Shaping an antibody against a helical surface of a C_GCAxxG_C_C family protein

A tyrosine near the amino terminus of the target offers a binder both an aromatic face and a hydrogen-bonding hydroxyl. The target is a C_GCAxxG_C_C family protein from a Synergistaceae bacterium, possibly one domain of it, and the binder is an antibody Fv. None of these antibodies has been made or assayed, so all structures and binding effects are computed predictions.

Target sequence: MDKYFSEIINAAAEMARFNEAEYHLCSQGTLAALMDAFGIHNPDVLRSSTAFAGGCVRRGNVCGALSGALMFIGLLAGRDDLEMKDQAIRGMGYMDELYTKFEERYGSVICKDIQQKLYGRTFDLTKLEERDTLHEIMVEAPEGCPDVCGQAAKFAAETAIKILDAGHPFANSIVRI

Starting design: VH: QVQLVQSGAEVKKPGSSVKVSCKASGGTFSRYIFSWVRQAPGQGLEWMGWILVGPGYTNYAQKFQGRVIITADESSNTAYMELNSLKSEDTAVYYCAKRPYRQYDSSSYASVFEREIWGQGTMVTVSS VL: DIVLTQTPLSLPVSLGDQASISCRSSQSLVDILGNTHLHWYLQKPGQSPKLLIYKVSNRASGVPDRFSGSGSGTDFTLKISRVEAEDLGVYFCSQSELFGSTTFGAGTKLELK

Backbone model:
């Protein structure tokens, strides 16, 4: 691995961990860290990631760290024209690789399952008191949601480097360098 | 306007340490990369390392690995560079510089590179 | 490590002259996104360095259009179409990616004949 690729990967992971600890909304923090690490400016995609926090609108479904990471890969490898069927297939291949790595690392992609593993309980994130409790313990735990966001960012950065090394052009105007 | 104000000149003995401060004045401190660059008298610029303010992640030039410590204190909006085991060849002006690293926070028209600003420099003299 | 070699190290000029400064990199400065992270700084006497040009050819805000940068891969040039008194000082090329190390050339002193 090129030394600079290692630096991008580590920066993405550290920024994602920091963003979750400071700002919450794991999908958005993870995506923002990845965009920053790769020098990409896209506020529309960042806004769109808001809804996927807390396992999709705080429902404890698919982990927002994974959703945010997948949105980043989608930005690089997804199609921007519904008629680009081959691009959709190739893009899904990269997204599946990321999904599989995350699932192998945590045993589940479900926010509630991951919470149970990390904290010994789940949280109903639709309730303010439970969000406050989670936010208090997540920064003190030896491994918590910030670390999950860091790991998701690491996997996504590795996948992104594969995409870029394979010569996938940025086909749309929403990706800025 | 945003300024970086560095600590004053220092005279040090060989074998000692120096810690130079860099305070962000009139602007923001968080979400920036702070770099340290030195310039020996009559010579060029030499990058020492940087810190990613917030996460606390650092990157050091190999030449200084093990001798330099770069830190940041968000409560005082101050970055620090500490250089240990000083030698006479460490006599130089030490600059800090900052730039944003968040692409999301920048104007859609301004590159993170062109938003870089530099401190005034701190002369460190190492002599017995 | 990347080495940047600047030529000339000293460039005597008269005001109004065209000036040209070369920077050669020991390896390609093109990153995985296709950006080339070669920058130019001016350090005037008694001052901190200031960014002139970023990513080969982009002028920083407030930099006059008499400054232009060009090049690709490993060979880069800074040109000043008509040197003015405020352009005197030392010019450095630099390589720096977003989260990588930074390297500077040795500098080119632009000075009056």
């Amino acid at each position: 691995m090129d030394k600079y690729f290692s630096e991008i990967i580590n920066a993405a992971a550290e920024m994602a961990r920091f963003n979750e600890a400071e700002y919450h909304l794991c999908s958005q923090g993870t995506l923002a860290a990845l965009m920053d690490a790769f020098g990409i400016h896209n506020p529309d995609v960042l806004r769109s990631s808001t809804a996927f926090a807390g396992g999709c609108v705080r429902r404890g479904n698919v982990c927002g760290a994974l959703s945010g990471a997948l949105m980043f890969i989608g930005l690089l490898a997804g199609r921007d024209d519904l008629e680009m069927k081959d691009q959709a297939i190739r893009g899904m291949g990269y997204m599946d690789e990321l999904y599989t790595k995350f699932e192998e690392r945590y045993g589940s992609v479900i926010c509630k399952d991951i919470q149970q593993k990390l904290y010994g309980r789940t949280f109903d994130l639709t309730k303010l008191e439970e969000r406050d409790t989670l936010h208090e313990i997540m920064v003190e735990a030896p491994e918590g949601c910030p670390d999950v966001c860091g790991q998701a960012a690491k996997f996504a950065a590795e996948t992104a480097i594969k995409i870029l090394d394979a010569g996938h052009p940025f086909a749309n105007s929403i990706v800025r360098i | 306007q945003v300024q970086l104000v560095q600590s004053g000149a220092e005279v040090k003995k060989p074998g000692s340490s120096v810690k130079v401060s860099c305070k962000a004045s009139g602007g923001t401190f968080s979400r920036y990369i702070f770099s340290w660059v030195r310039q020996a008298p009559g010579q060029g610029l030499e990058w020492m390392g940087w810190i990613l303010v917030g996460p606390g992640y650092t990157n050091y030039a190999q030449k200084f690995q093990g001798r330099v410590i770069i830190t940041a204190d968000e409560s005082s909006n101050t970055a620090y560079m500490e250089l240990n085991s000083l030698k006479s060849e460490d006599t130089a002006v030490y600059y800090c510089a900052k730039r944003p690293y968040r692409q999301y926070d920048s104007s859609s028209y301004a590159s993170v590179f062109e938003r870089e600003i530099w401190g005034q420099g701190t002369m460190v003299t190492v002599s017995s | 490590d990347i080495v940047l070699t600047q030529t000339p190290l000293s460039l005597p000029v008269s005001l109004g002259d065209q000036a040209s400064i070369s920077c050669r990199s020991s390896q390609s400065l093109v990153d995985i996104l296709g950006n080339t992270h070669l920058h130019w700084y001016l350090q005037k006497p008694g001052q901190s360095p200031k960014l002139l040009i970023y990513k080969v050819s982009n002028r920083a805000s407030g930099v006059p259009d008499r400054f232009s940068g060009s090049g690709s891969g490993t060979d880069f040039t800074l040109k000043i179409s008509r040197v003015e008194a405020e352009d005197l000082g030392v010019y450095f090329c630099s390589q720096s990616e977003l989260f990588g190390s930074t390297t500077f050339g040795a500098g080119t002193k632009l000075e009056l004949k």

Numbering runs sequentially along each chain, and residues without a heavy-chain or light-chain label belong to the target. Initially, light-chain CDR-L3 meets that tyrosine, Tyr4, and reaches Ala11, Met15, Asp36 and Ala37, while CDR-L1 lies against Phe5 and Leu164. Heavy-chain CDR-H2 follows the helix from Glu7 to Phe18, and CDR-H3 covers Asp36 and the loop from Gly39 to His41. Each candidate is compared with the working design, the best up to that point.

The first candidate, heavy-chain Q103S with light-chain I32L, ranks better. In CDR-H3, the serine keeps the glutamine's backbone hydrogen bonds to Asp36 and His41, adds bonds to Asp36 and the Ile40 backbone, and touches Ile177. In CDR-L1, the leucine retains Phe5 and Leu164 and trades Asp165 for Ile161, a more natural hydrophobic partner. Either mutation could be responsible, and both enter the working design.

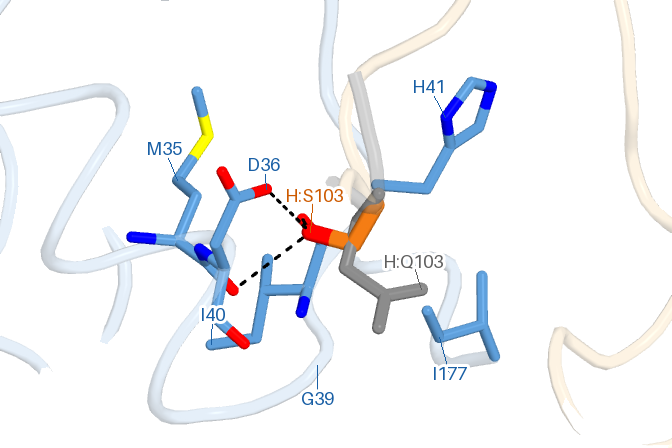
Heavy-chain Q103S near Asp36, Ile40 and His41, with the old side chain gray, the new one orange and target residues blue. The close-ups each come from a single predicted structure, whose polar contacts are dashed; the description keeps to bonds found in a majority of the models.

Light-chain S101T leaves the modelled interaction essentially unchanged. Serine and threonine both merely graze Glu7 from CDR-L3, so the added methyl group appears to have little to do. The serine stays.

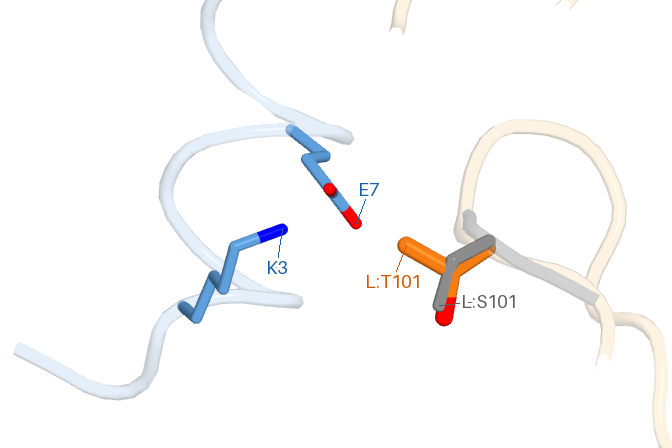
Light-chain S101T near Lys3 and Glu7.

With light-chain E97F, the modelled interaction gets stronger. The CDR-L3 glutamate rests against Tyr4 and hydrogen-bonds to it; phenylalanine gives up the bond but keeps the contact, and light-chain Leu32 gains a backbone hydrogen bond to Tyr4. An aromatic ring probably suits the tyrosine better than a carboxylate, which is costly to remove from water. The mutation is carried forward.

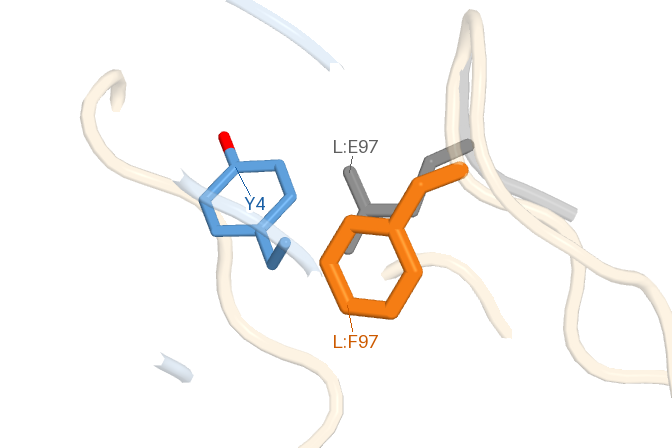
Light-chain E97F beside Tyr4.

Light-chain L32N ranks worse. Asparagine still reaches Phe5 and Leu164 and forms a hydrogen bond to Asp165, but it loses Ile161 and both the packing and the backbone bond with Tyr4. The new polar interaction apparently cannot repay the loss of a hydrophobic fit, and the leucine is retained.

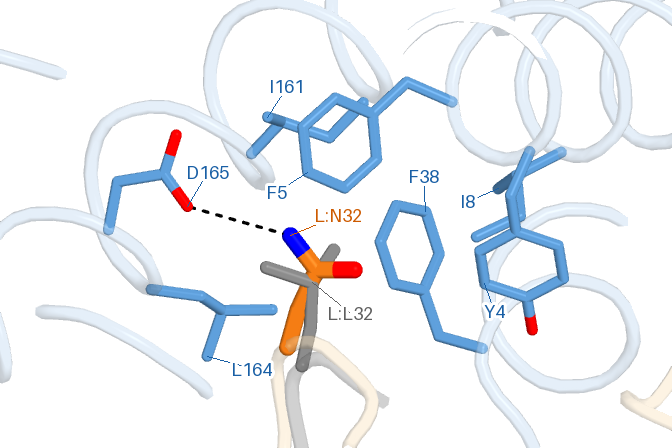
Light-chain L32N among Tyr4, Phe5, Ile161, Leu164 and Asp165.

Heavy-chain S103V makes no appreciable difference to the ranking. In this comparison serine lies against Gly39, whereas valine contacts Ile177 and bonds to His41 through its backbone. The exchange seems an even one, and the working design keeps serine.

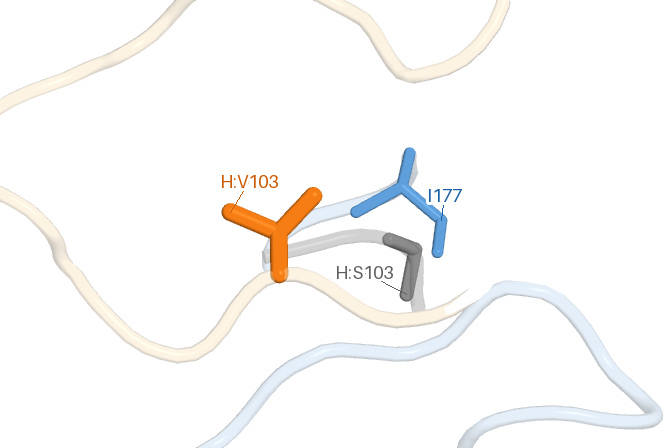
Heavy-chain S103V near Ile177, with the old binder laid onto the new pose.

For heavy-chain S30R, the modelled interaction holds level. The CDR-H1 serine has no lasting contact, while arginine reaches Phe18 and forms a salt bridge with Glu22. Heavy-chain Arg102 meanwhile loses its packing against Asp36. That loss may offset the gain, or the bridge may be worth little in competition with water. The mutation is set aside.

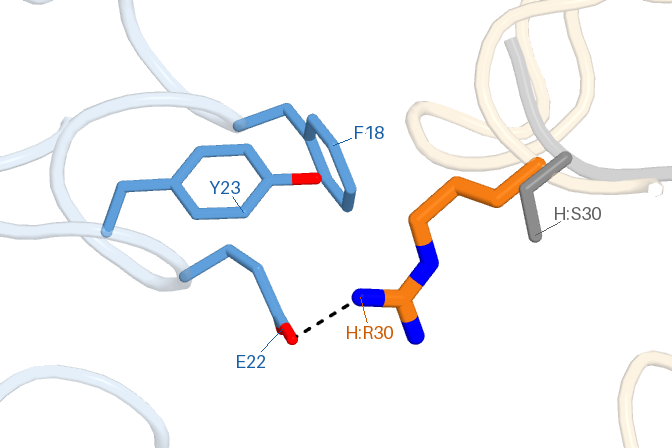
Heavy-chain S30R near Phe18, Glu22 and Tyr23.

At the neighboring position, heavy-chain R31N ranks better. Arginine lies against Phe18 and Tyr23 and hydrogen-bonds to the latter, whereas asparagine only brushes them. The gains appear in CDR-H3, where heavy-chain Tyr104 picks up Met35 and a backbone hydrogen bond to Asp36. Removing the long side chain may let the loops settle more favorably, although the local contacts alone would not suggest it. Asparagine joins the working design.

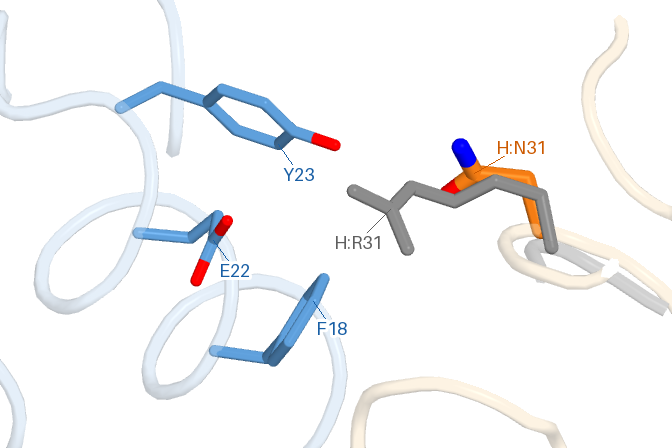
Heavy-chain R31N near Phe18, Glu22 and Tyr23.

Heavy-chain N31R/Y101L/Y109M with light-chain D31P makes the modelled interaction much weaker. The restored arginine bonds to Asn19 and pairs with Asp36, but the pose shifts. In CDR-H3, leucine scarcely reaches Met15 and methionine leaves His41, both previously covered by tyrosines. The CDR-L1 proline loses the aspartate's contact with Tyr4, and heavy-chain Ser103 loses its backbone bond to Asp36. The damage cannot be assigned to one mutation, and none is kept.

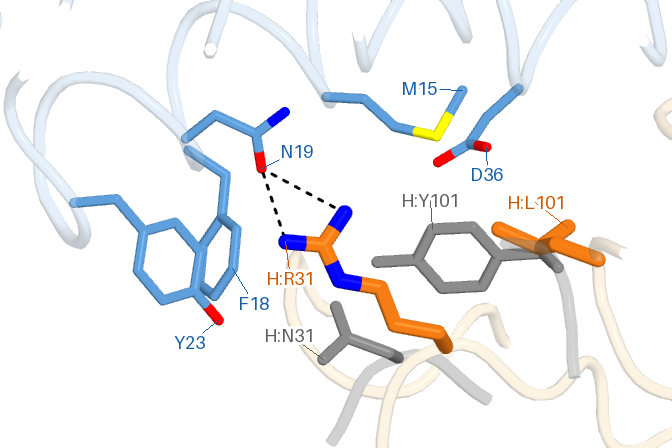
Heavy-chain N31R/Y101L near Met15, Phe18, Asn19, Tyr23 and Asp36.

Heavy-chain P55F ranks far worse. The CDR-H2 proline sits against Glu14, Met15 and Phe18, and phenylalanine keeps only the latter two. Heavy-chain Tyr104 also loses Met35 and its bond to Asp36, though hydrogen bonds appear elsewhere. These changes hardly explain so large a fall; plausibly the loop needs proline's rigidity, or the ring is too bulky against the helix. Proline remains.

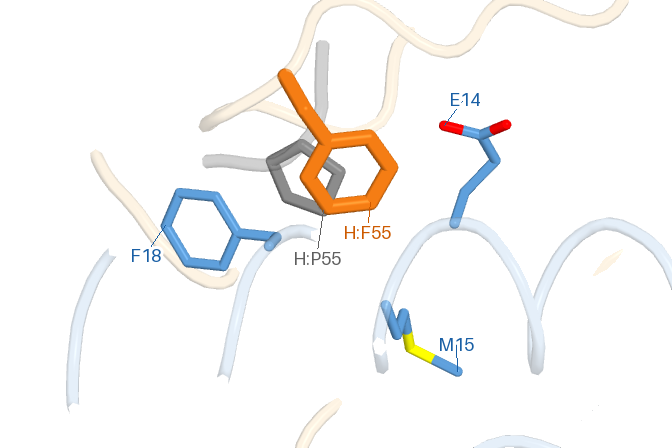
Heavy-chain P55F against Glu14, Met15 and Phe18.

Under light-chain K55P/G100D, the modelled interaction weakens sharply. The CDR-L2 lysine's faint contact with Ile177 disappears, and the CDR-L3 aspartate skims Lys3, Tyr4 and Glu7, where glycine skimmed only Glu7. Light-chain Leu32 loses its backbone bond to Tyr4. Since the replaced residues hardly touch the target, introducing proline or removing glycine may disturb loop shape. The pair is discarded.

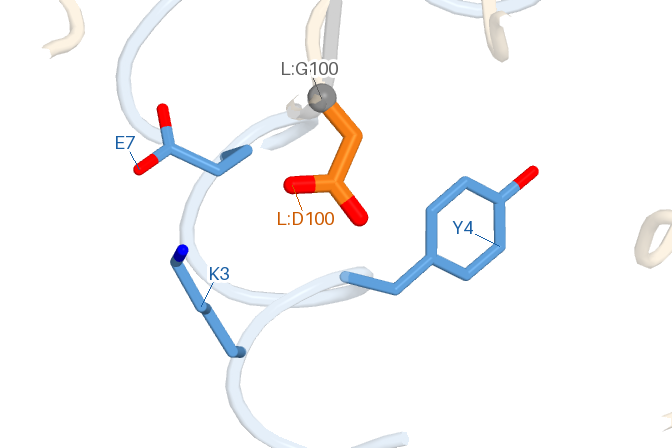
Light-chain G100D near Lys3, Tyr4 and Glu7.

Heavy-chain P55D/Y104F with light-chain F97I/F99H ranks far worse. No reliable pose emerges, so the new contacts are unknown. The original residues span the site: heavy-chain Pro55 at Met15 and Phe18, heavy-chain Tyr104 around Met35 and Asp36, light-chain Phe97 at Tyr4, and light-chain Phe99 at Ala11, Met15, Asp36 and Ala37. Altering them together probably removes too much support, and the working design stands.

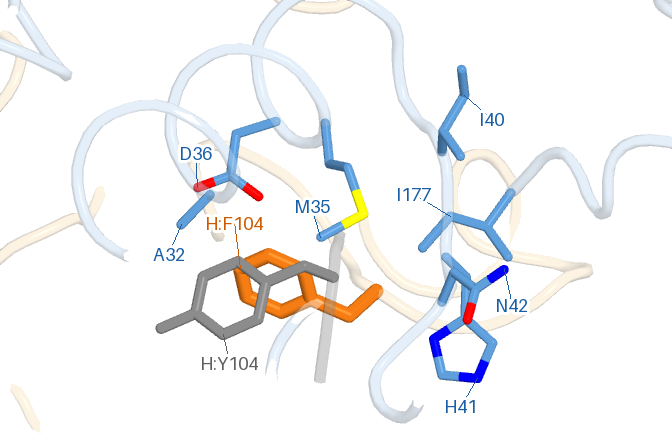
Heavy-chain Y104F near Ala32, Met35, Asp36 and Asn42, with the variant laid onto the earlier design's pose.

The ranking is about the same with heavy-chain D105Y/S106V. Tyrosine forfeits the aspartate's backbone bond to His41, while valine meets Ile177 in place of serine's glancing contacts with His41 and Pro43. Heavy-chain Arg102 gains a bond to Asn19 and a salt bridge with Asp36. Gains and losses in CDR-H3 seem to cancel, and neither mutation is adopted.

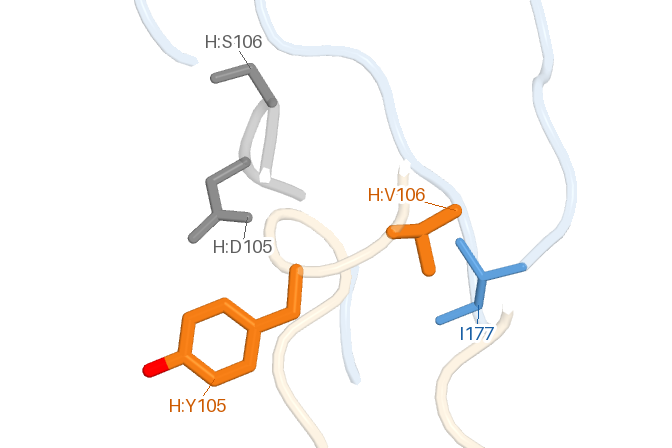
Heavy-chain D105Y/S106V near Ile177, with the old binder laid onto the new pose.

Heavy-chain Y57T/S103Q/A110L/E114D likewise leaves the modelled interaction steady. Threonine only grazes the helix where the CDR-H2 tyrosine covered Asn10, Ala11 and Glu14. Glutamine preserves the backbone bonds to Asp36 and His41 and adds packing with Asp36 and Ile40, while the other two positions stay clear of the target. Heavy-chain Arg102 again engages Asn19 and Asp36, perhaps compensating for the lost ring. The working design is unchanged.

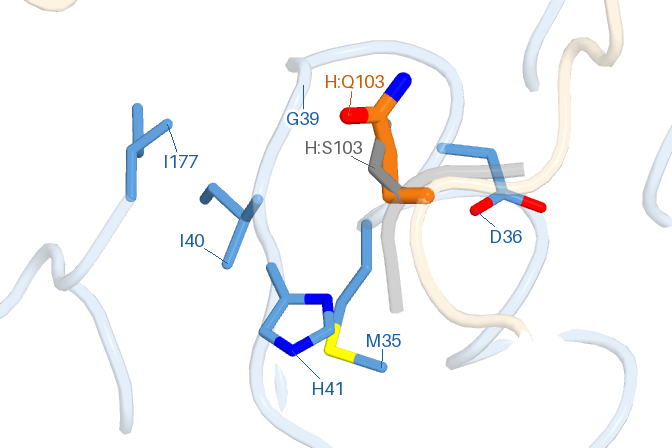
Heavy-chain S103Q near Asp36, Gly39, Ile40 and His41.

With heavy-chain S103Y and light-chain S101E, the modelled interaction gets weaker. Tyrosine contacts His41 and Ile177 but lacks the serine's backbone bonds to Asp36 and His41. Glutamate turns a marginal contact with Lys3 into a salt bridge, yet brings its charge close to Glu7. Either the ring's bulk or this repulsion could be the cause, and both mutations are dropped.

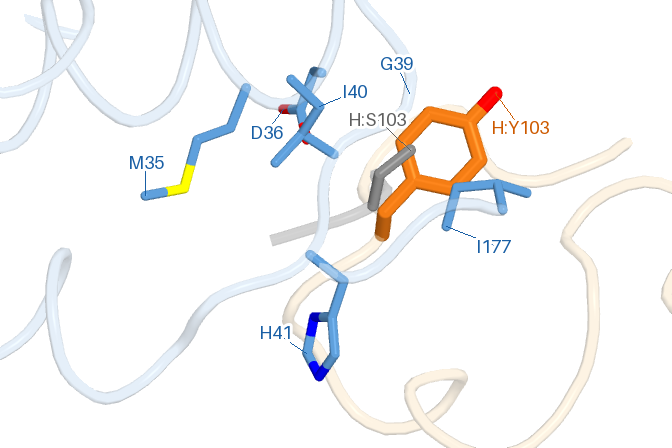
Heavy-chain S103Y near Asp36, Gly39, His41 and Ile177.

Heavy-chain S30R/I33M/G56R/S103V ranks better. Arginine at position 30 again pairs with Glu22. Valine keeps the backbone bond to Asp36, loses that to His41, and nestles among Asp36, Gly39, His41 and Ile177. Positions 33 and 56 make no persistent contact before or after. Because S30R and S103V were each neutral on an earlier working design, the gain may come from their combination, their new background or indirect effects of the other mutations. All four are carried forward.

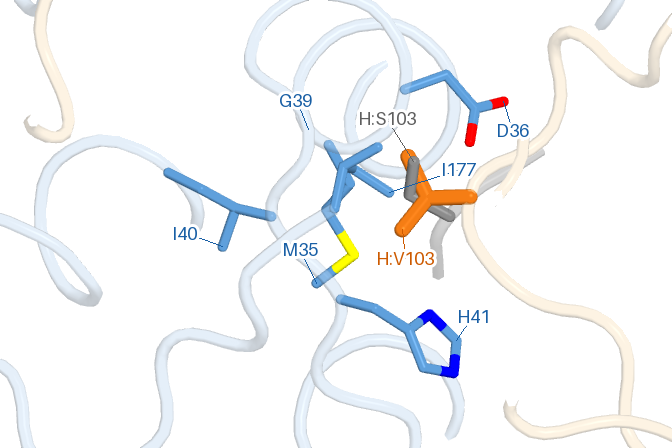
Heavy-chain S103V among Asp36, Gly39, His41 and Ile177.

This candidate is the best overall. It ranks far better than the start and has a confidently predicted interface, carrying heavy-chain S30R/R31N/I33M/G56R/Q103V and light-chain I32L/E97F.

Final design: VH: QVQLVQSGAEVKKPGSSVKVSCKASGGTFRNYMFSWVRQAPGQGLEWMGWILVGPRYTNYAQKFQGRVIITADESSNTAYMELNSLKSEDTAVYYCAKRPYRVYDSSSYASVFEREIWGQGTMVTVSS VL: DIVLTQTPLSLPVSLGDQASISCRSSQSLVDLLGNTHLHWYLQKPGQSPKLLIYKVSNRASGVPDRFSGSGSGTDFTLKISRVEAEDLGVYFCSQSFLFGSTTFGAGTKLELK

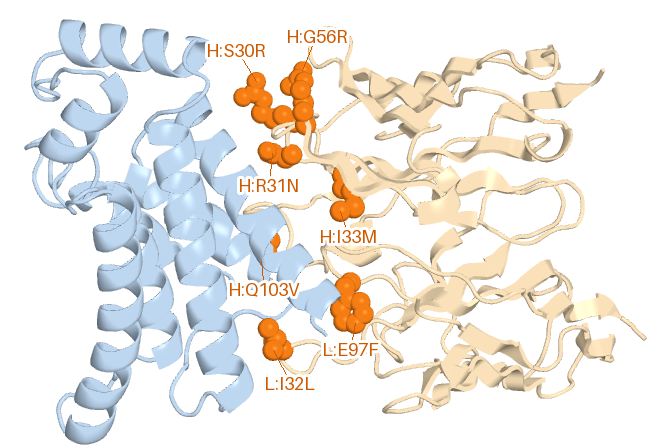
The final complex, with the target pale blue, the binder pale orange and side chains that differ from the start as orange spheres.

The predictions favor a binder that surrounds Tyr4 with nonpolar side chains: phenylalanine at light-chain 97 and leucine at light-chain 32, which also covers Phe5, Ile161 and Leu164. Around Met15, they support keeping heavy-chain Pro55, together with heavy-chain Leu52 and Tyr101 and light-chain Phe99, although only the proline is tested alone. Asp36 takes a salt bridge from heavy-chain Arg102 and a backbone bond from heavy-chain 103, where serine, valine and glutamine all fit. At the rim, asparagine is preferred to arginine at heavy-chain 31, while arginine at heavy-chain 30 can reach Glu22 but brings no gain by itself.

The predictions disfavor asparagine at light-chain 32 and a bulky ring at heavy-chain 55. Less certainly, because these changes come in groups, they warn against tyrosine at heavy-chain 103, acidic residues beside Glu7 and new prolines in the light-chain loops. On this surface, an added hydrogen bond or salt bridge is predicted to be a poor substitute for well-fitted hydrophobic contact.